# A nanobody against a DUF4160 domain-containing protein

The target is a DUF4160 domain-containing protein from Cytophagales.

Target sequence: MPRVLTIQGYIFYFFAADCAERAHMHVKKGDASGKLWIKPDIAVFYLKGFKQKEKRQLLKLAEENIAQLTEYWDAYCNN

Starting nanobody, numbered sequentially along the chain: QVQLAESGGGLVQPGGSLRLSCSASGGTSSIGIMGWYRQAPGKQRELVASILVIGSGATNYADSVKGRFTISRDNVEKRVYLEMNNLKPEDTAVYYCNALGGGREYWGQGTQVTVSS

Here is the predicted structure of the unmutated complex.
């Protein structure tokens, strides 16, 4: 399970088999988990177990780090 | 088929340093990400560090090793390195090289790092 970024307790990652899907990142913190589409723009697929403040925080972090998230996806799936 | 070979593990005293090396061979043109994971007895394998071996060269580190470990790359020789400084007993583990690309994941055989008085 490749981990792309760990920041403020949020872990952004993808699964090895994910390349057939639209570009995305899974995110987790503790028991909370979710999935974000990252192309063409960041969009929530689902978020489970996050508080409303945590949802805003993780989306802000994904936006701030979108270049690294996209670069890792492309280096794995599209290289 | 990509093959990964680790070297540089060993026994070192607390506060010491080691440098791990991983070479990739075989069909390596699709490899875009390389890194190091570790597994201590009774624990799950955890990411230590990763680096893009294409593009920007962006790196990612586990919080427990930031400031002490440095990952670097040599794309001409198809190698990555982990420079480990200020080693602590809790760094004792088997360290595995990892490579990702073309939708595939590859692992080395592992090299033992033991930090003990």
């Amino acid at each position: 399970m490749p981990r792309v970024l760990t920041i403020q307790g949020y872990i952004f990652y993808f699964f090895a088999a994910d390349c057939a899907e639209r570009a995305h990142m899974h995110v987790k913190k503790g028991d909370a988990s979710g999935k974000l589409w990252i192309k063409p723009d960041i969009a929530v697929f689902y978020l489970k177990g996050f508080k409303q403040k945590e949802k805003r925080q993780l989306l802000k972090l994904a936006e701030e780090n979108i270049a690294q998230l996209t670069e890792y996806w492309d280096a794995y799936c599209n290289n | 088929q990509v093959q990964l070979a680790e070297s540089g593990g060993g026994l070192v005293q607390p506060g010491g340093s080691l440098r791990l090396s991983c070479s990739a061979s075989g069909g390596t043109s699709s490899i875009g990400i390389m890194g190091w994971y570790r597994q201590a007895p009774g624990k799950q394998r955890e990411l230590v560090a990763s680096i893009l071996v294409i593009g920007s060269g962006a790196t990612n580190y586990a919080d427990s090793v930031k400031g002490r470990f440095t990952i670097s790359r040599d794309n001409v020789e198809k190698r990555v390195y982990l420079e480990m400084n200020n080693l602590k007993p809790e760094d004792t583990a088997v360290y595995y090289c990892n490579a990702l690309g073309g939708g595939r994941e590859y692992w080395g055989q592992g090299t033992q790092v033991t930090v003990s008085s």

All structures and binding outcomes here come from computed models of the complex, and none has been measured.

## CDR1, CDR3 and the target's C-terminus

The first candidate changes the binder's Gly32 to Trp, at a CDR1 position that only grazes target Ala75 and Asn79. Were the binder to take on this edit, the predicted result would be a large loss of binding. The variant has no reliable placement on the target, perhaps because an indole cannot fit where glycine sat.

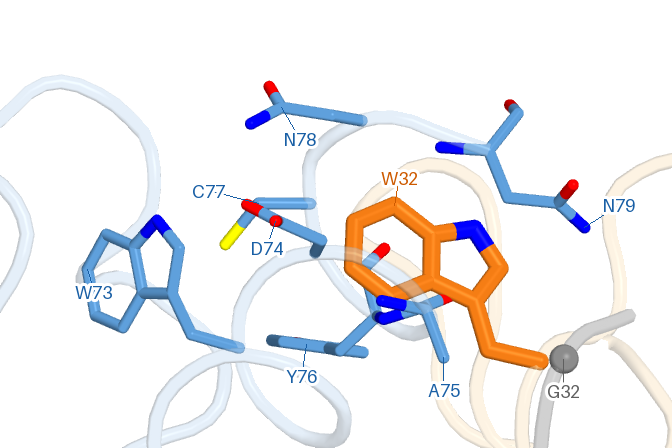
Gly32 to Trp, laid onto the earlier pose beside target residues Trp73 through Asn79, with the old side chain gray, the new one orange and the target blue. Throughout, dashed lines are the polar contacts of just the one model drawn; the discussion ignores those that don't recur across predictions.

Again from the starting design, Gly32 to Met is paired with Arg104 to Trp in CDR3, where the arginine brushes target Tyr76. The pair is likely a major setback. No dependable pose emerges here either. A need for glycine at position 32 would explain both results, though Trp104 may contribute.

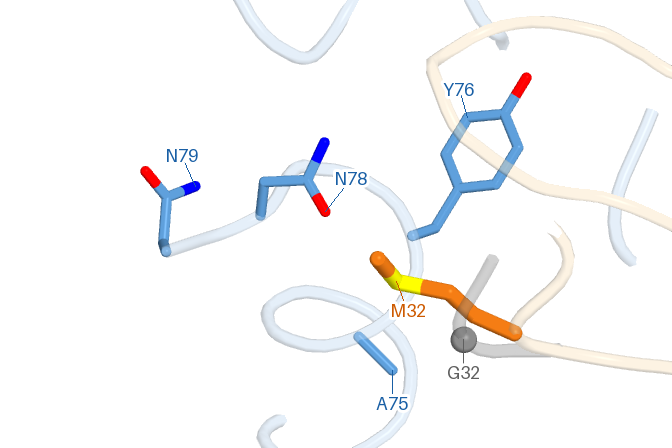
Gly32 to Met, near target Ala75, Tyr76, Asn78 and Asn79.

Next come Ile51 to Leu in CDR2 and Gly103 to Arg in CDR3. Ile51 scarcely reaches target Tyr72, while the Gly103 backbone hydrogen-bonds to target Tyr76. Within the binder, these changes increase predicted affinity, and the candidate becomes the baseline. Arg103 keeps the backbone bonding, lies against target Cys19 and Cys77, and hydrogen-bonds to the Cys77 backbone. Elsewhere, binder Ser50 and Lys66 gain bonds to target Tyr72 and Thr6 respectively, and binder Ile31 loses its bond to target Asn79. Leu51 remains marginal, so the arginine's reach is the more visible explanation, but the edits are not tested apart.

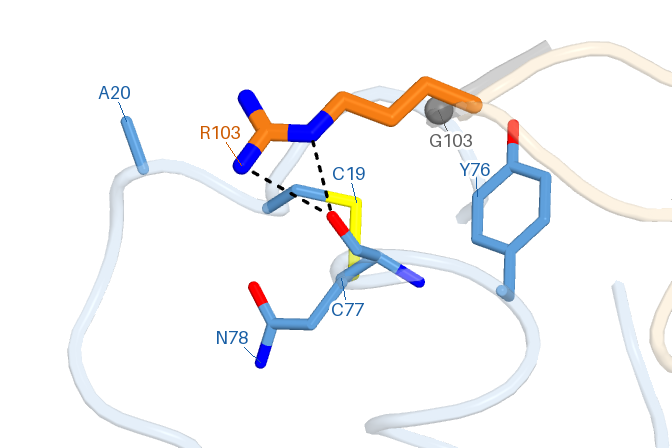
Gly103 to Arg, with target Cys19, Ala20, Tyr76, Cys77 and Asn78.

Ile31 to Ser and Arg104 to Leu alter binder residues that now only skim target Asn79 and Tyr76, respectively. According to the prediction, this variant binds far worse than the baseline. The new side chains are just as peripheral, but binder Arg103 no longer rests on target Cys77. That seems little for so large a drop, and the old residues may help shape their loops.

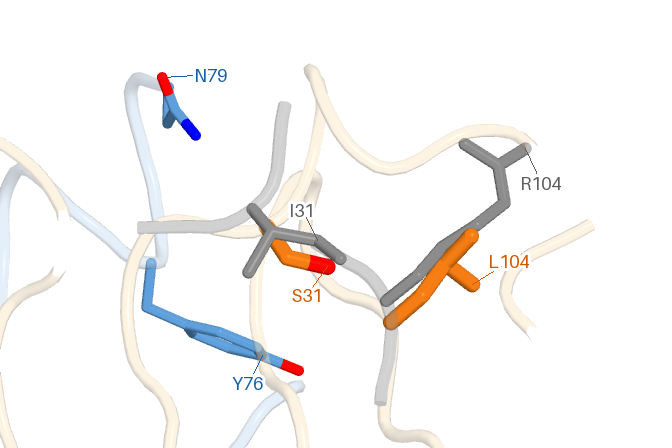
Ile31 to Ser and Arg104 to Leu, with target Tyr76 and Asn79.

## CDR2 and CDR3 along the target helix

The next candidate combines Ala58 to Trp with Gly102 to Leu. Ala58 sits against target Gln68, and Gly102 bonds backbone to backbone with target Tyr76. If these edits were made, binding would probably be compromised. Trp58 spreads over target Ala67, Gln68, Glu71 and Tyr72 and adds hydrogen bonds. Leu102, however, trades the Tyr76 bond for contact with target Asn79, which binder Ile54 stops packing against. The lost backbone pairing may outweigh the added surface.

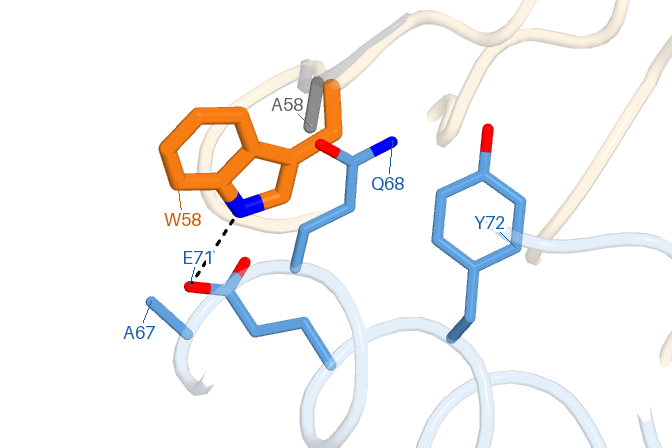
Ala58 to Trp, with target Ala67, Gln68, Glu71 and Tyr72.

In CDR2, Ser50 to Ile comes with Thr59 to Ser. Ser50 hydrogen-bonds to target Tyr72, and the Thr59 backbone to target Gln68. According to the structural model, the pair increases binding, and both edits are carried forward. Those bonds disappear, but Ile50 packs against target Pro2 and Tyr72, while Ser59 makes only light contact. Binder Ile33 also reaches target Tyr76, and binder Asn60 bonds to target Thr6. Plausibly, the proline and tyrosine rings prefer a hydrophobic neighbour to a hydroxyl, although the share due to Ser59 is unknown.

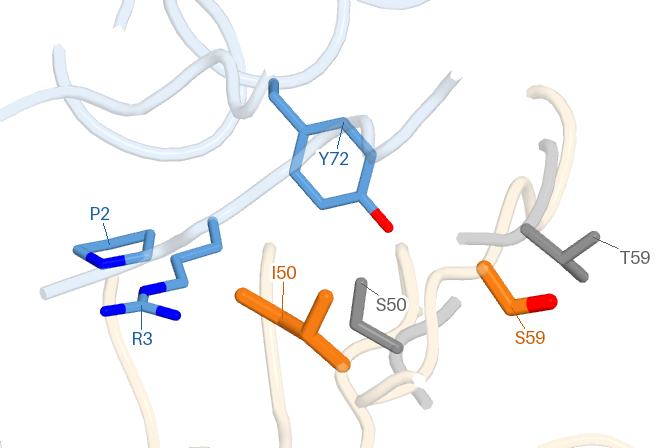
Ser50 to Ile and Thr59 to Ser, with target Pro2, Arg3 and Tyr72.

Gly101 to Asp changes a CDR3 residue that lightly touches target Ala75 and Tyr76. Were the binder to adopt it, the expected result would be a severe loss of binding. The complex no longer settles into a trustworthy pose. The loop may need glycine's flexibility, or may have no room for a side chain.

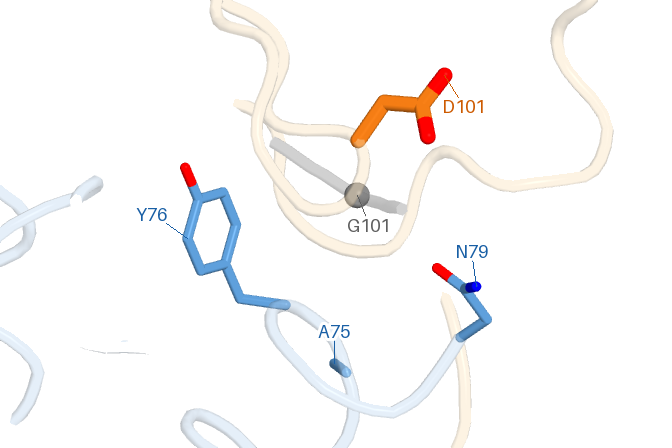
Gly101 to Asp, near target Ala75, Tyr76 and Asn79.

Leu52 to Val is tried with the reversal of Ser59 to Thr. Leu52 rests on target Glu71 and Tyr72, and Ser59 grazes target Gln68 and Tyr72. This combination is likely a large setback. Val52 keeps the same partners, and the Thr59 backbone bonds to Gln68 and Tyr72. Around them, binder Ile50 shifts from target Pro2 to Val4, while binder Ile33 and Ile54 lose their packing on target Tyr76 and Ala75, respectively. The shorter, branched valine may unsettle the whole hydrophobic cluster.

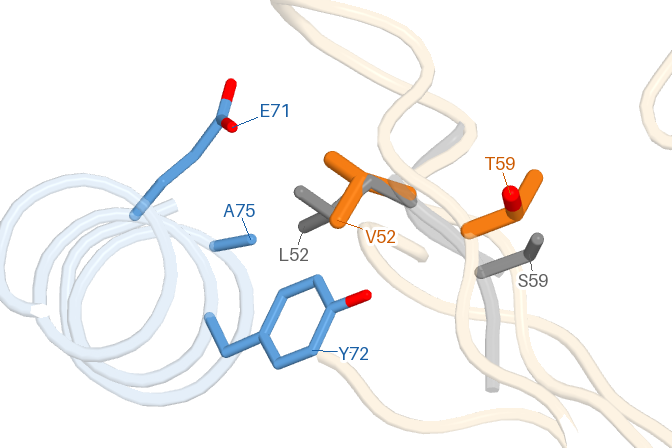
Leu52 to Val and Ser59 to Thr, with target Glu71, Tyr72 and Ala75.

## The rim of the interface

Ser30 to Thr is paired with Ile54 to Thr. The binder's Ser30 backbone bonds to target Asn79, and its Ile54 covers target Ala75 and Asn79. Within the binder, these changes decrease computed affinity. Thr30 preserves the bond, but Thr54 makes no lasting contact, suggesting that a smaller, more polar side chain serves the Ala75 methyl poorly.

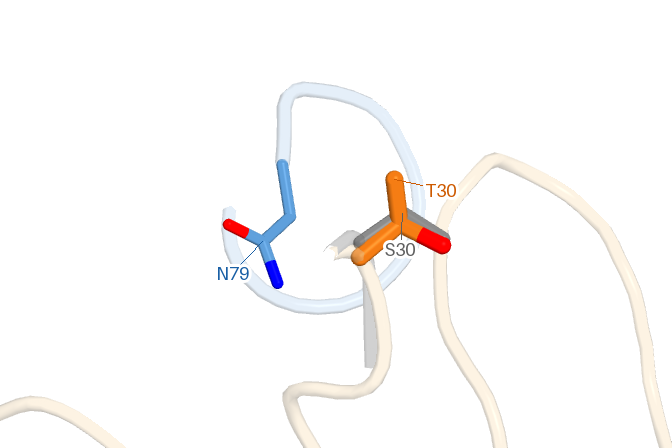
Ser30 to Thr, beside target Asn79.

Ile54 to Val, on its own, trims a carbon from that same side chain over target Ala75 and Asn79. According to the prediction, the variant binds worse than the baseline. Valine hardly reaches either residue. Since it is still hydrophobic, length appears to matter here.

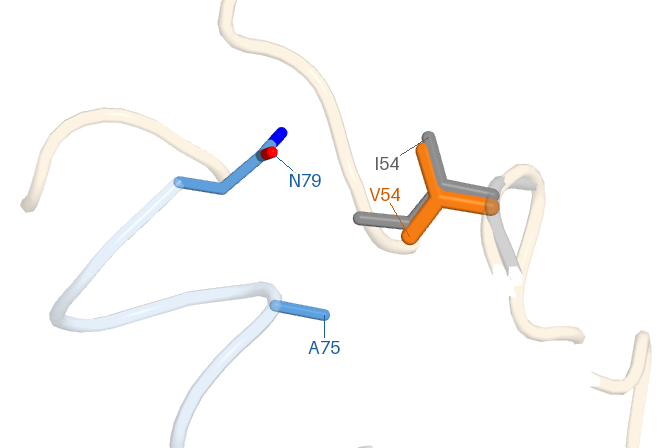
Ile54 to Val, with target Ala75 and Asn79.

Glu105 to Asp shortens a CDR3 residue in glancing contact with target Ala16. If this edit were made, binding would probably be weakened. Asp105 keeps the charge but has no consistent target partner. Losing so faint a contact does not readily explain the result.

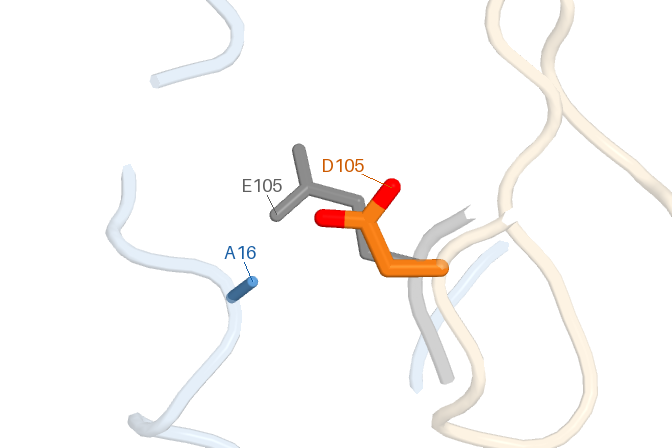
Glu105 to Asp, near target Ala16.

Leu51 to Met revisits the CDR2 position that just brushes target Tyr72. According to the structural model, this edit increases binding, and Met51 joins the baseline. Its contact with Tyr72 is equally slight and does not account for the gain. The flexible methionine might let neighbouring CDR2 residues sit better.

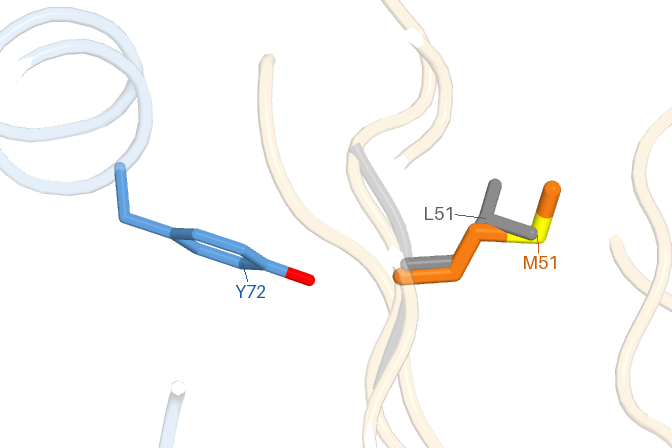
Leu51 to Met, near target Tyr72.

## Around target Tyr72, Ala75 and Tyr76

Ser30 to Gly now accompanies Leu52 to Val. The Ser30 backbone bonds to target Asn79, while Leu52 lies against target Glu71 and Tyr72 and, in this baseline, bonds to Tyr72 through its backbone. Were the binder to take on both edits, the modelled result would be a large loss of binding. Gly30 keeps its bond, and Val52 keeps its packing but loses the bond to Tyr72. Binder Ile50 gains a backbone bond to that tyrosine and binder Ile54 picks up target Asn79, but binder Asn60 loses a bond to target Thr6. Both candidates carrying Val52 fare badly, which points to the valine without isolating it.

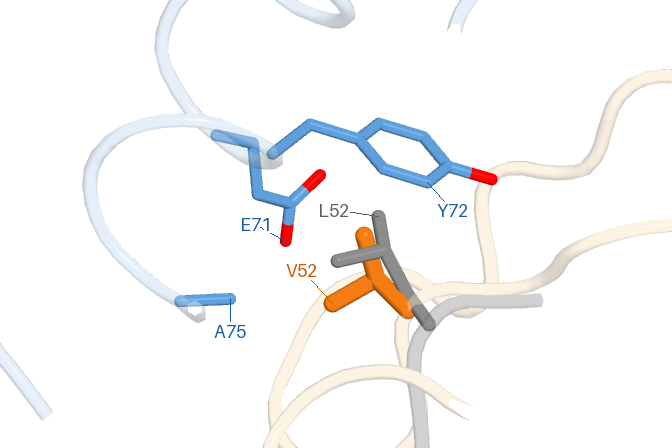
Leu52 to Val, with target Glu71, Tyr72 and Ala75.

Gly101 to Tyr puts an aromatic ring where the binder's glycine skims target Ala75 and Tyr76. The edit is likely a serious setback. Tyr101 only grazes target Tyr76 and Asn79, and neighbouring binder Gly102 loses its backbone pairing with Tyr76. With both aspartate and tyrosine disfavored, the loop probably depends on glycine's small size or backbone freedom.

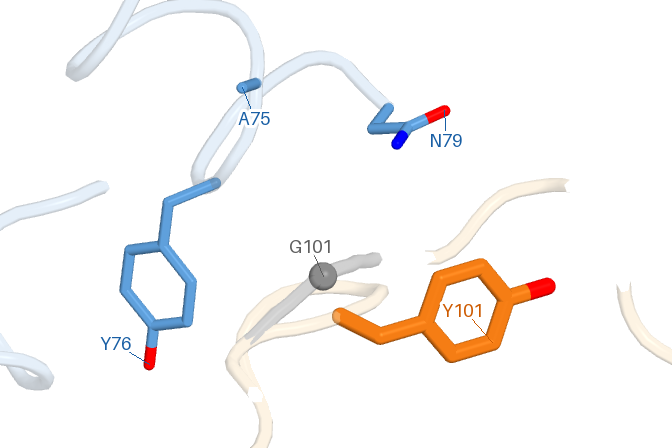
Gly101 to Tyr, with target Ala75, Tyr76 and Asn79.

Ile54 to Pro replaces the CDR2 side chain resting on target Ala75. Within the binder, this change lowers predicted affinity. Proline leaves Ala75 and makes only faint contact with target Glu71. Like threonine and valine, it seems too short to cover the alanine, and it may also constrain the loop.

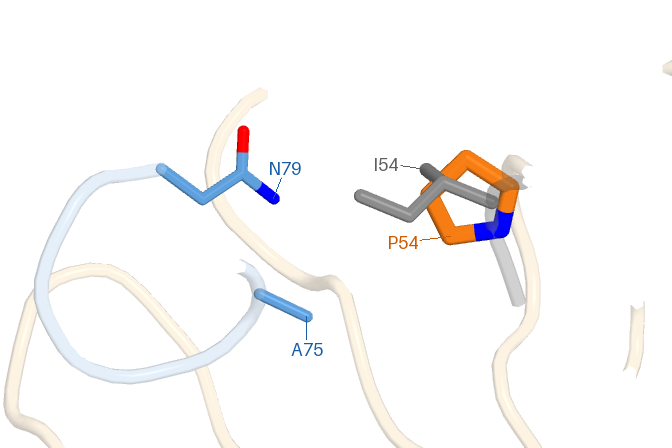
Ile54 to Pro, with target Ala75 and Asn79.

Leu52 to Phe is combined with Leu100 to Val. Leu52 engages target Glu71 and Tyr72, and Leu100, in CDR3, packs against target Pro2 and Tyr76. According to the prediction, this variant binds much worse than the baseline. It cannot be placed with confidence, so there are no new contacts to read. Crowding at position 52, a cavity at 100, or both could be responsible.

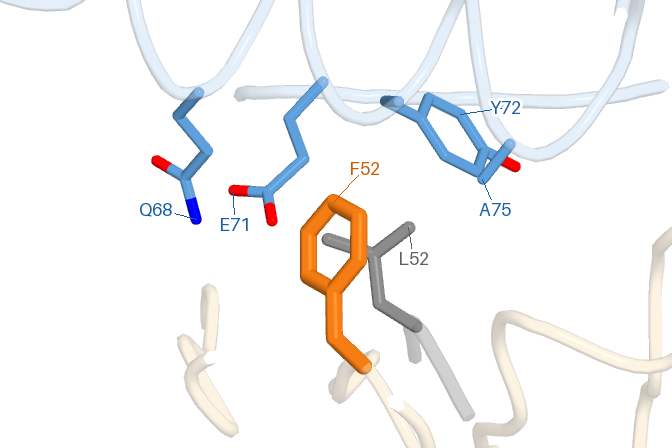
Leu52 to Phe, near target Gln68, Glu71, Tyr72 and Ala75.

In CDR1, Ser30 to Ala comes with Ile33 to Leu. Ser30 makes its backbone bond to target Asn79, and Ile33 spans target Tyr72, Ala75 and Tyr76. If these edits were made, binding would probably be badly compromised. Ala30 retains the bond, but Leu33 no longer packs against Tyr76. Binder Ile50 comes away from target Pro2 and Tyr72, and binder Leu52 loses its backbone bond, although binder Ile54 gains target Asn79. The branching of Ile33 may be what holds the cluster together, but every candidate that edits Ser30 also loses ground, so a role for that serine cannot be excluded.

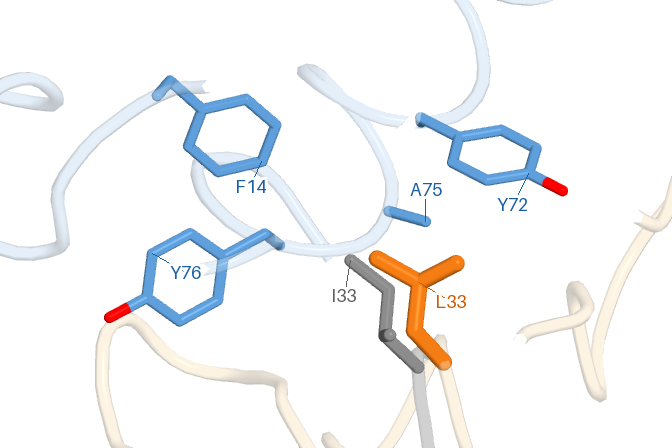
Ile33 to Leu, with target Phe14, Tyr72, Ala75 and Tyr76.

## The whole interface

The best design overall carries Ser50 to Ile, Ile51 to Met (by way of Leu), Thr59 to Ser and Gly103 to Arg. It is predicted to bind far better than the starting nanobody, with a confidently modelled interface.

Final sequence: QVQLAESGGGLVQPGGSLRLSCSASGGTSSIGIMGWYRQAPGKQRELVAIMLVIGSGASNYADSVKGRFTISRDNVEKRVYLEMNNLKPEDTAVYYCNALGGRREYWGQGTQVTVSS

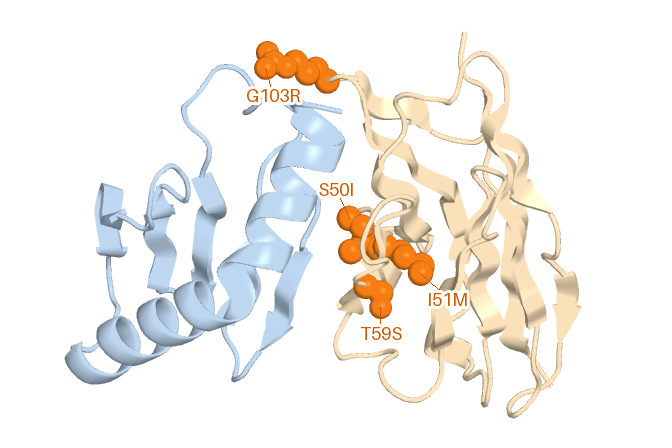
The final complex, with the target pale blue, the binder pale orange and the side chains that differ from the start as orange spheres.

The predictions favor a closely fitted aliphatic surface over target Tyr72, Ala75 and Tyr76 and the nearby Pro2. Binder Ile33, Ile50, Leu52, Ile54 and Leu100 supply it, with methionine preferred to leucine at position 51. In CDR3, they favor backbone pairing of Gly102 and Arg103 with target Tyr76, and a long side chain at 103 that reaches target Cys19 and Cys77.

Around this core, the favored model has binder Ser30 and Ser56 hydrogen-bonding to target Asn79 and Glu71, respectively, and the small binder Ala58 against target Gln68. The framework holds the target's N-terminal stretch, with binder Tyr37 bonding to the Met1 backbone, Leu47 lying on Arg3, and the polar Asn60 engaging Arg3 through Thr6.

The predictions argue against replacing the binder's glycines at 32 and 101, and against shortening Ile54 or Glu105. From paired edits, and so less firmly, they also discourage replacing Gly102, reshaping positions 33, 52 or 100, or assuming that lightly contacting residues such as Ile31 and Arg104 are free to change. On this target, side-chain shape and preserved backbone pairing with Tyr76 appear to count for more than added bulk.